# Reshaping a minibinder against BTBD19

One glutamate stood out on the surface of human BTB/POZ domain-containing protein 19 (BTBD19), because it met both charged and aromatic side chains of our 81-residue starting minibinder. The structures and binding effects that follow may be plausible, but all were computed and none measured.

Target sequence: MEPLGLVVHGKAEPFSAALRSLVNNPRYSDVCFVVGQERQEVFAHRCLLACRCNFFQRLLGTEPGPGVPSPVVLSTVPTEAFLAVLEFLYTNSVKLYRHSVLEVLTAAVEYGLEELRELCLQFVVKVLDVDLVCEALQVAVTFGLGQLQERCVAFIEAHSQEALRTRGFLELSAAALLPLLRSDKLCVDEAELVRAARSWARVGAAVLERPVAEVAAPVVKELRLALLAPAELSALEEQNRQEPLIPVEQIVEAWKCHALRRGDEARGAPCRRRRGTLPREHHRFLDLSFK

Starting binder: SKIVFIRIWAWLHSPERIIRYALEEAREYAEEGYEVWIFIYGGTEEELRRIFEALKELLEKAGLKVRIEIKDGTIWIEARE

Folding the sequences together gives this model.
């Protein structure tokens, strides 16, 4: 037989403010993180971390000796993003900013913070713009965030020319670039898309220390060379001789499509015009399937 | 004990650079008494397999106790003296 009782609540904001005052506060702290390239010290409280986060429960589960905090080095997470995670763990709330939200999202995924991850995803979608979208796409592909990936792809489809010229585009992995190149909805002429792919591959070649052609190999089949005008194909052949990007066989197939005027036999993506582009004269033999 | 958490974005570095960096960091931190956690995200399946096999061999040759896995496009390494 249980006594009758009522749940009553104190004011939320003073409670939250008190806990927020402990974020990065050495008072009562029993763990010190060394965060980022600057090796910034961040003080924290094991009980709050472990009870709110299974990752930290596992990371901090072994008890250190009394009076000697165990250092934990987090060499790559920016301090601002880590402090945002702590604020969320301590207070169940956090202020998100466009400049740091992708790093907070990354940390939320790494630490298994499902609610913070969802809150970050909602915020990313709200603040998405041309300069953020490719980095967001990369995060989405890296961590299998399907809804974010779809929103990023849709955004790029609507802003194709601008997005292809960003630094974020040049830094995409091949896995993140493939969904873009496969899209029938890109609003960019195929000649410009080939140039964007070459720029992307050059950056990858420098970073990965591999030839441009090897960097491009996973993605070049998605370029629709039959859509290029004969003069554009000729220019591509000259560029390819100086800096190989595309297998010569693929260029030959494009010439065959033009010479044989057999657009209906070039099945699949390589012949379909991107739906955001205007038809050109040399597309007349290729447009038969657009119904 | 001491712990270091290292994150690597595989598509931003050659596999050879990743292997050298991870090995060097693991050895240096392990010599200072750290348990070393390395997470390598992204990269092609072929690149990750190459990195996985190289690091498994090299970290053990360095005298470290190693647990290493590939899951969902990520290599997870735990290493200690």
């Amino acid at each position: 037989m249980e006594p009758l009782g009522l749940v009553v609540h104190g004011k939320a904001e003073p409670f939250s403010a008190a806990l927020r005052s402990l974020v990065n506060n050495p008072r009562y702290s029993d763990v010190c993180f060394v965060v980022g390239q600057e090796r910034q010290e961040v003080f924290a409280h094991r009980c709050l971390l472990a009870c709110r986060c299974n990752f930290f429960q596992r990371l901090l589960g072994t008890e250190p000796g009394p009076g000697v905090p165990s250092p934990v080095v987090l060499s790559t997470v920016p301090t601002e993003a880590f402090l945002a995670v702590l604020e969320f763990l301590y207070t169940n709330s956090v202020k998100l900013y466009r400049h740091s939200v992708l790093e907070v999202l990354t940390a939320a995924v790494e630490y298994g913070l499902e609610e913070l991850r969802e809150l970050c995803l909602q915020f990313v979608v709200k603040v998405l713009d041309v300069d953020l979208v490719c980095e967001a796409l990369q995060v989405a592909v890296t961590f299998g965030l399907g809804q974010l990936q779809e929103r990023c792809v849709a955004f790029i489809e609507a802003h194709s020319q601008e997005a292809l010229r960003t630094r974020g585009f040049l830094e995409l992995s091949a896995a993140a670039l493939l969904p873009l190149l496969r899209s029938d909805k890109l609003c960019v002429d195929e000649a410009e898309l080939v140039r964007a792919a070459r720029s992307w591959a050059r950056v990858g070649a420098a970073v990965l220390e591999r030839p441009v052609a090897e960097v491009a190999a996973p993605v070049v089949k998605e370029l629709r060379l039959a859509l290029l005008a004969p003069a554009e194909l000729s220019a591509l052949e000259e560029q390819n001789r100086q800096e190989p990007l595309i297998p010569v066989e693929q260029i030959v197939e494009a010439w065959k499509c033009h010479a044989l005027r057999r657009g209906d036999e070039a099945r699949g993506a390589p012949c379909r015009r991107r739906r955001g582009t205007l038809p050109r004269e040399h597309h007349r033999f290729l447009d038969l399937s657009f119904k | 004990s001491k712990i270091v958490f290292i994150r690597i974005w595989a598509w931003l570095h050659s596999p050879e650079r990743i292997i050298r960096y991870a090995l060097e960091e693991a050895r240096e931190y392990a010599e200072e008494g750290y348990e070393v956690w390395i997470f390598i995200y992204g990269g092609t399946e072929e690149e990750l397999r190459r990195i996985f096999e190289a690091l498994k061999e090299l970290l053990e040759k360095a005298g470290l106790k190693v647990r290493i896995e590939i899951k969902d496009g990520t290599i997870w390494i735990e290493a200690r003296e």

That residue, target Glu110, formed a salt bridge with binder Arg7, hydrogen-bonded to Tyr41 and lay against Phe5. The binder's first strand paired with the target backbone at Pro71, Val73 and Ser75, while its Trp9 and Trp11 rested on target helices. Each variant was built on the best design so far, the parent. Substitutions always refer to the binder.

## Leu12 to Tyr, Leu23 to Trp, Thr74 to Arg

The predicted interaction lost a great deal of strength against the parent. Tyr12, in a loop, only grazed target Glu171, Val207 and Leu208, as leucine had. Trp23, in the first helix, made no lasting contact, and Arg74 gained a hydrogen bond to the backbone of target Phe143. These contacts did not explain the loss.

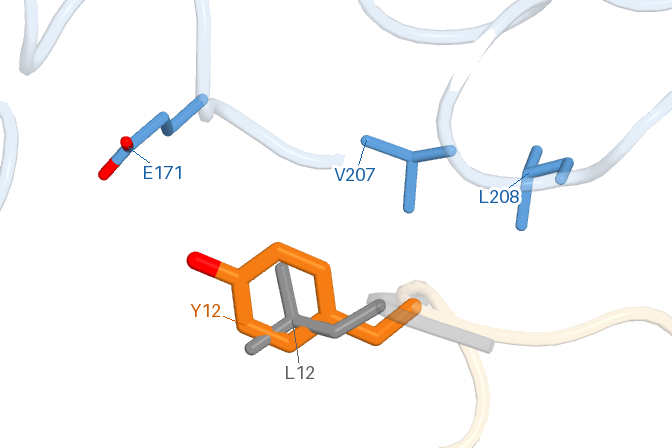
Leu12 to Tyr, with the old side chain gray, the new one orange, and target Glu171, Val207 and Leu208 blue. Throughout, dashed lines are the polar contacts of just the one model drawn; the text follows the consensus of the predictions, so the two can differ.

## Leu12 to Phe, Leu23 to Trp, Glu25 to Asp

With these substitutions, the binder was predicted to bind far less readily. Phe12 settled against target Glu171, while helix positions 23 and 25 stayed off the interface. Both variants so far shared an aromatic residue 12 and Trp23, so either could have been responsible.

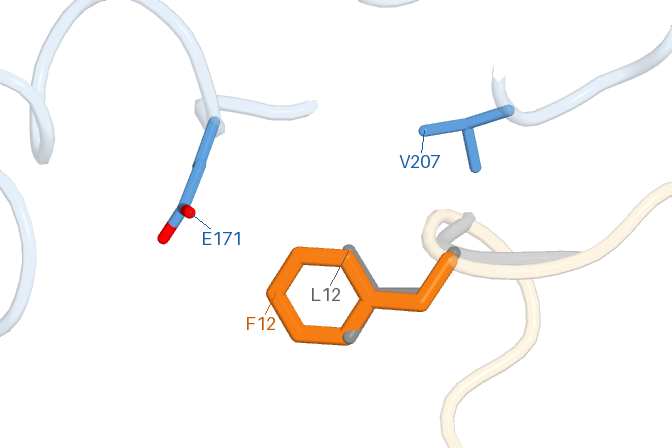
Leu12 to Phe beside target Glu171 and Val207.

## Ala10 to Leu, Leu12 to Arg, Leu23 to Trp

If I had to sum up this prediction in a word, it would be neutral. Leu10 newly brushed target Leu208, and Arg12 skimmed Val207 and Leu208. Since Trp23 was tolerated here, suspicion shifted to the rings at position 12, which may suit that loop less than a flexible chain. The starting design remained the parent.

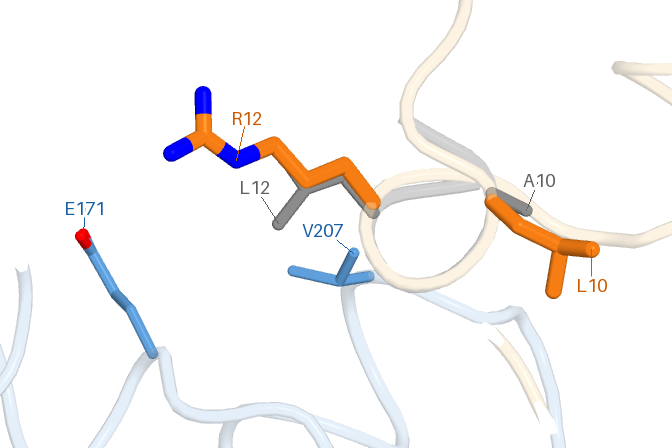
Leu12 to Arg and Ala10 to Leu, with target Glu171 and Val207.

## Ser1 to Tyr, Ile6 to Lys, His13 to Ile, Glu78 to Asp

This variant showed essentially unchanged binding in the model. Light touches at positions 1 and 6 became hydrogen bonds, from the Tyr1 backbone to target Ser70 and from Lys6 to target Ser75. Residue 13 stayed peripheral, and the shorter Asp78 lost the salt bridge to target Arg58. Gains and losses may have cancelled, and nothing was kept.

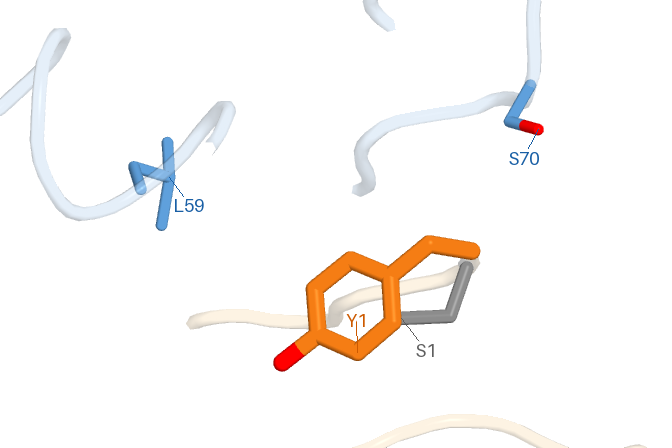
Ser1 to Tyr, with target Leu59 and Ser70.

## Lys2 to Tyr, Arg7 to Asp, Trp11 to Leu

The computed effect on binding was a large reduction, and the binder could no longer be placed reliably. In the parent, Lys2 had rested on target Pro71, Arg7 had paired with Glu103 and Glu110, and Trp11 had covered Gln138, Thr142 and Ser173. Aspartate would probably repel those glutamates, and leucine offers less surface than tryptophan, but neither effect was isolated.

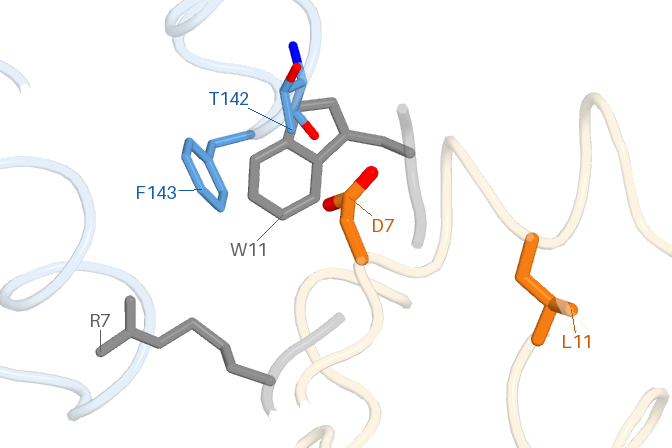
Arg7 to Asp and Trp11 to Leu, with the old binder laid onto the new pose, near target Thr142 and Phe143.

## Leu12 to Arg, Tyr21 to Arg, Leu23 to Trp, Glu35 to Ile

After these substitutions, the binder was predicted to hold on more tightly, and it became the new parent. Arg12 skimmed target Val207 and Leu208, Arg21 just reached Thr76, and Trp23 and Ile35 had no lasting partner. Elsewhere, binder Trp9 gained packing against target Thr142, while binder Glu78 lost its salt bridge. Such modest shifts singled out no substitution as the cause.

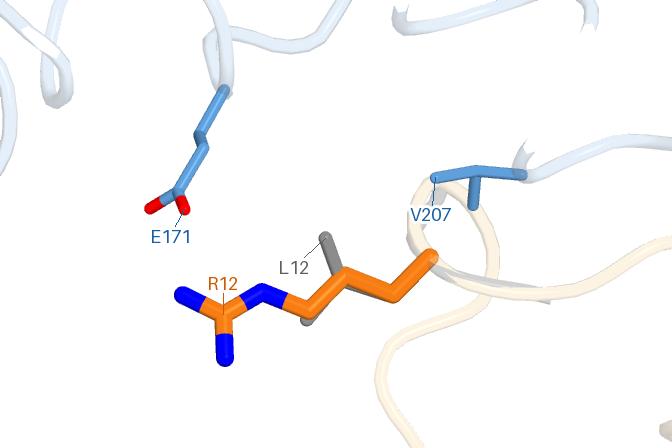
Leu12 to Arg beside target Glu171 and Val207.

## Lys2 to Leu, Ile6 to Tyr

The modelled interaction lost strength against the parent. Residue 2 moved from target Pro71 to Val68 and Ser70, and Tyr6 pressed on Ser75 and Thr76, which isoleucine had only grazed. Although other contacts also appeared, binder Trp37 came off target Leu59. Extra bulk on the pairing strand may have shifted how the binder sat.

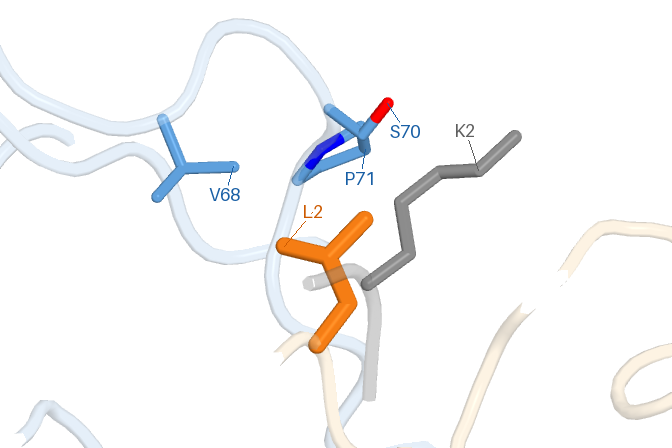
Lys2 to Leu, with target Val68, Ser70 and Pro71.

## Arg12 to Lys, Arg21 to Tyr, Ile35 to Tyr

This variant was expected to bind much as before and was set aside. Lys12 preserved arginine's charge and light contacts, Tyr21 let go of target Thr76, and Tyr35, on the second strand, brushed target Thr62. These marginal positions apparently allowed some latitude.

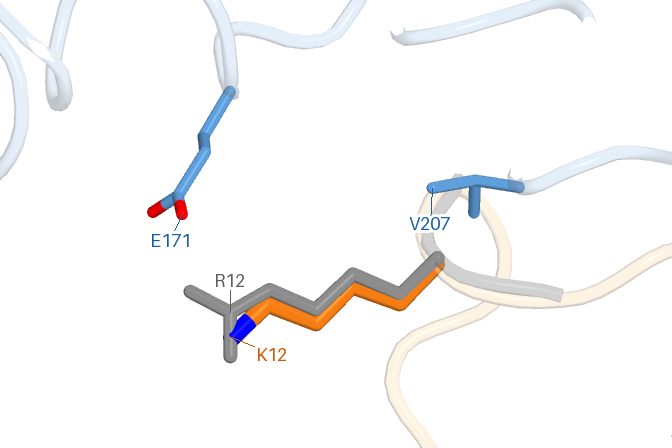
Arg12 to Lys beside target Glu171 and Val207.

## Arg21 to Phe, Glu25 to Gln, Ile35 to Glu

In a word, the prediction was neutral, and the parent stayed. None of the new side chains held a target contact, and of the old ones only Arg21 had grazed Thr76. Neither Arg21 nor Ile35 therefore seemed essential to the earlier gain.

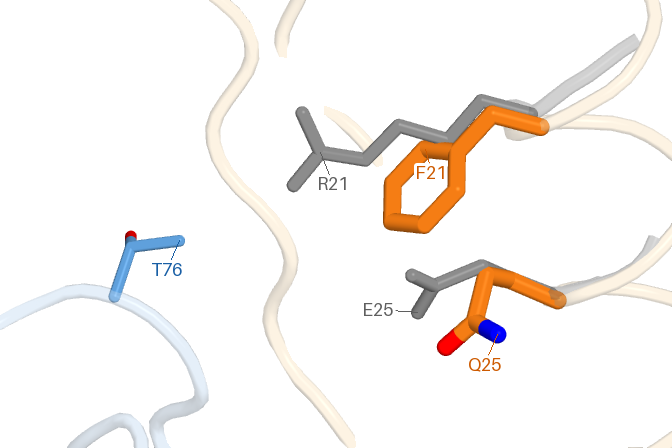
Arg21 to Phe and Glu25 to Gln, with target Thr76.

## Ile3 to Phe, Phe39 to Arg

This variant showed better predicted binding, and both substitutions were carried forward. Phe3 kept isoleucine's packing on target Leu59 and its backbone bonds to Pro71 and Val73. On the second strand, where Phe39 had found no steady partner, Arg39 hydrogen-bonded to the backbone of target Glu110. A long donor reaching a carbonyl oxygen was the likelier explanation, though the substitutions came together.

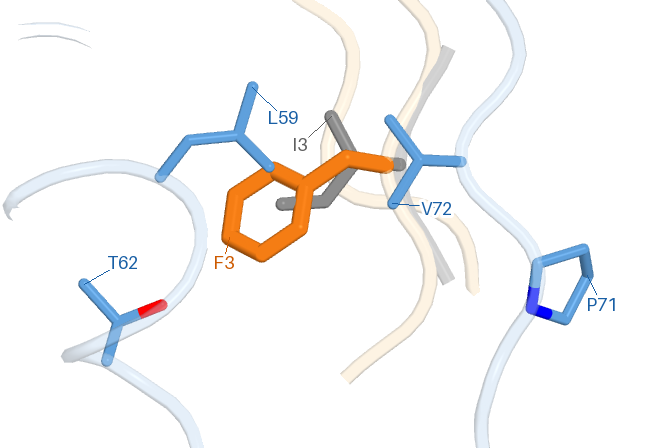
Ile3 to Phe, with target Leu59, Thr62, Pro71 and Val72.

## Lys2 to Thr

Judged against the parent, the computed effect on binding was neutral. Thr2 lay against target Ser70 instead of Pro71, whose backbone gained a hydrogen bond from binder Tyr34. Threonine generally suits strands, but this looked like an even trade and was not adopted.

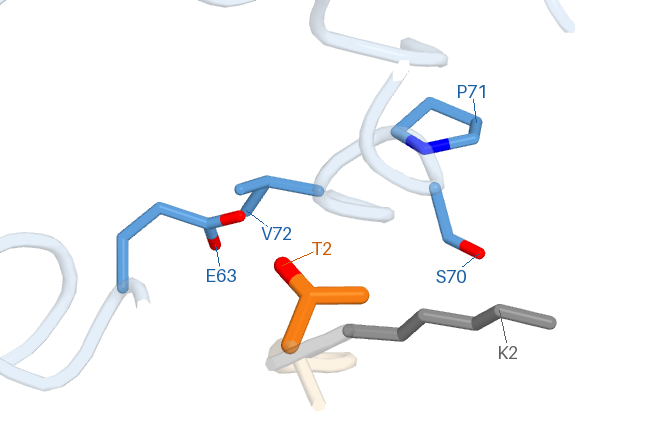
Lys2 to Thr, with target Glu63, Ser70, Pro71 and Val72.

## Lys2 to Thr, Phe3 to Ile

After this pair, the modelled binder held on slightly more tightly and became the parent. Thr2 traded target Pro71 for Ser70 and Val72. Ile3 kept the contacts with target Leu59 and Val73 but lost the backbone bond to Pro71, which binder Tyr34 engaged. Two beta-branched residues may have suited the strand. Phe3 was dispensable, which further pointed to Arg39 for the preceding gain.

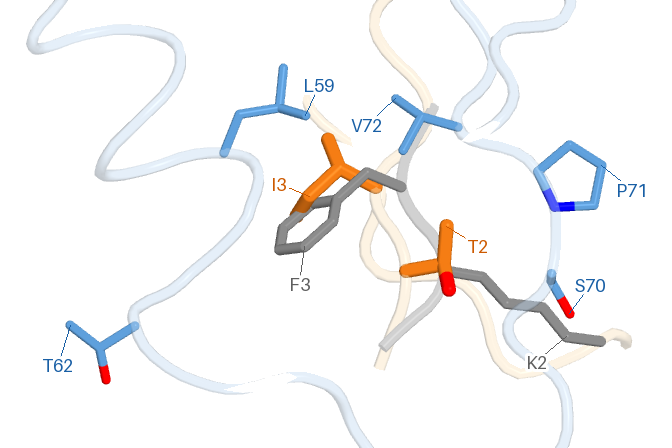
Phe3 to Ile and Lys2 to Thr, with target Leu59, Thr62, Ser70, Pro71 and Val72.

## His13 to Ile

The predicted interaction kept roughly the parent's strength. Like histidine, isoleucine only skimmed target Val207 and Leu208 from the loop, presumably burying too little surface to benefit from being hydrophobic. His13 stayed.

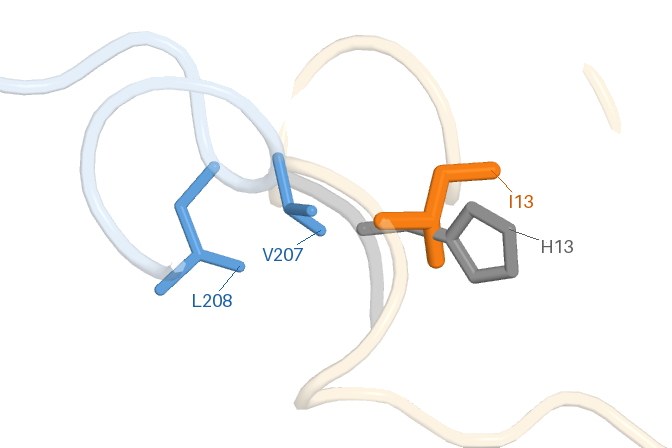
His13 to Ile beside target Val207 and Leu208.

## Val4 to Trp, Trp9 to Asn, Trp11 to Lys

This variant was predicted to bind far less readily, with no trustworthy placement on the target. Val4 had sat on target Val73, Trp9 on Thr106, Thr142 and Phe143, and Trp11 on the adjoining patch. Polar replacements probably gave up that broad packing, and Trp4 may have crowded the paired strands, but their shares could not be separated.

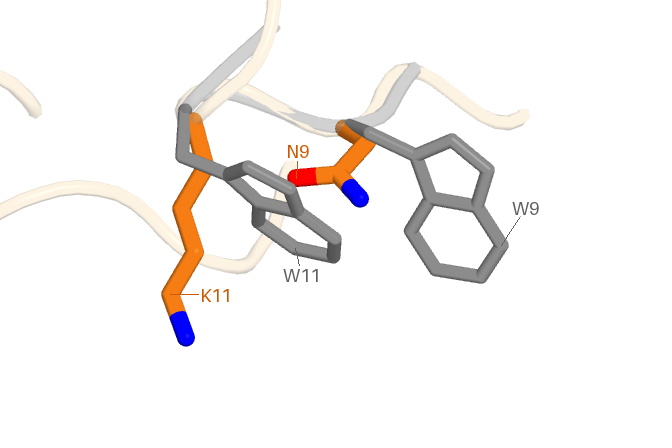
Trp11 to Lys and Trp9 to Asn, with the old binder laid onto the new pose.

## The resulting design and its interface

The best design came from the variant combining Lys2 to Thr with Phe3 to Ile. It differed from the start by Thr2, Arg12, Arg21, Trp23, Ile35 and Arg39, and was predicted to bind far better, with a confidently modelled interface.

Final binder: STIVFIRIWAWRHSPERIIRRAWEEAREYAEEGYIVWIRIYGGTEEELRRIFEALKELLEKAGLKVRIEIKDGTIWIEARE

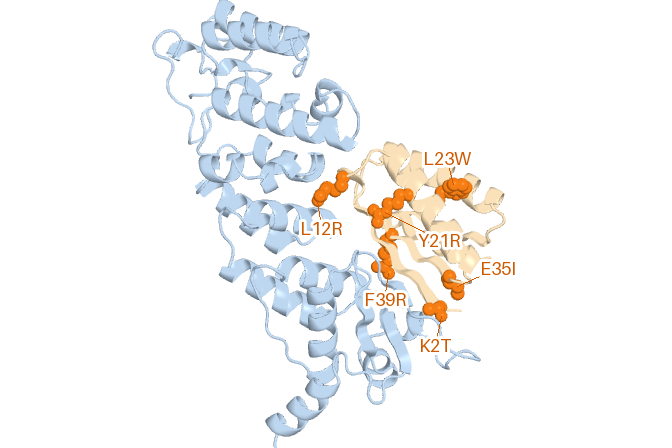
The final complex, with the target pale blue, the binder pale orange, and side chains that differ from the start as orange spheres.

The predictions favored a binder strand paired with target Val73 and Ser75, carrying hydrophobic Ile3, Val4 and Phe5, with binder Trp37 covering target Phe55, Arg58 and Leu59. Around target Glu103 and Glu110, they favored positive charge and hydrogen-bond donors, supplied by binder Arg7, Arg39 and Tyr41. Binder Arg17 likewise paired with target Glu209. Large aromatics at binder positions 9 and 11 covered the surface around target Thr142.

Binder positions 13, 21 and 35 tolerated change. Judging from combined substitutions, the predictions argued against an acid at 7, smaller or polar residues at 9 and 11, and bulky rings at 4, 6 or 12, even where a ring added contact.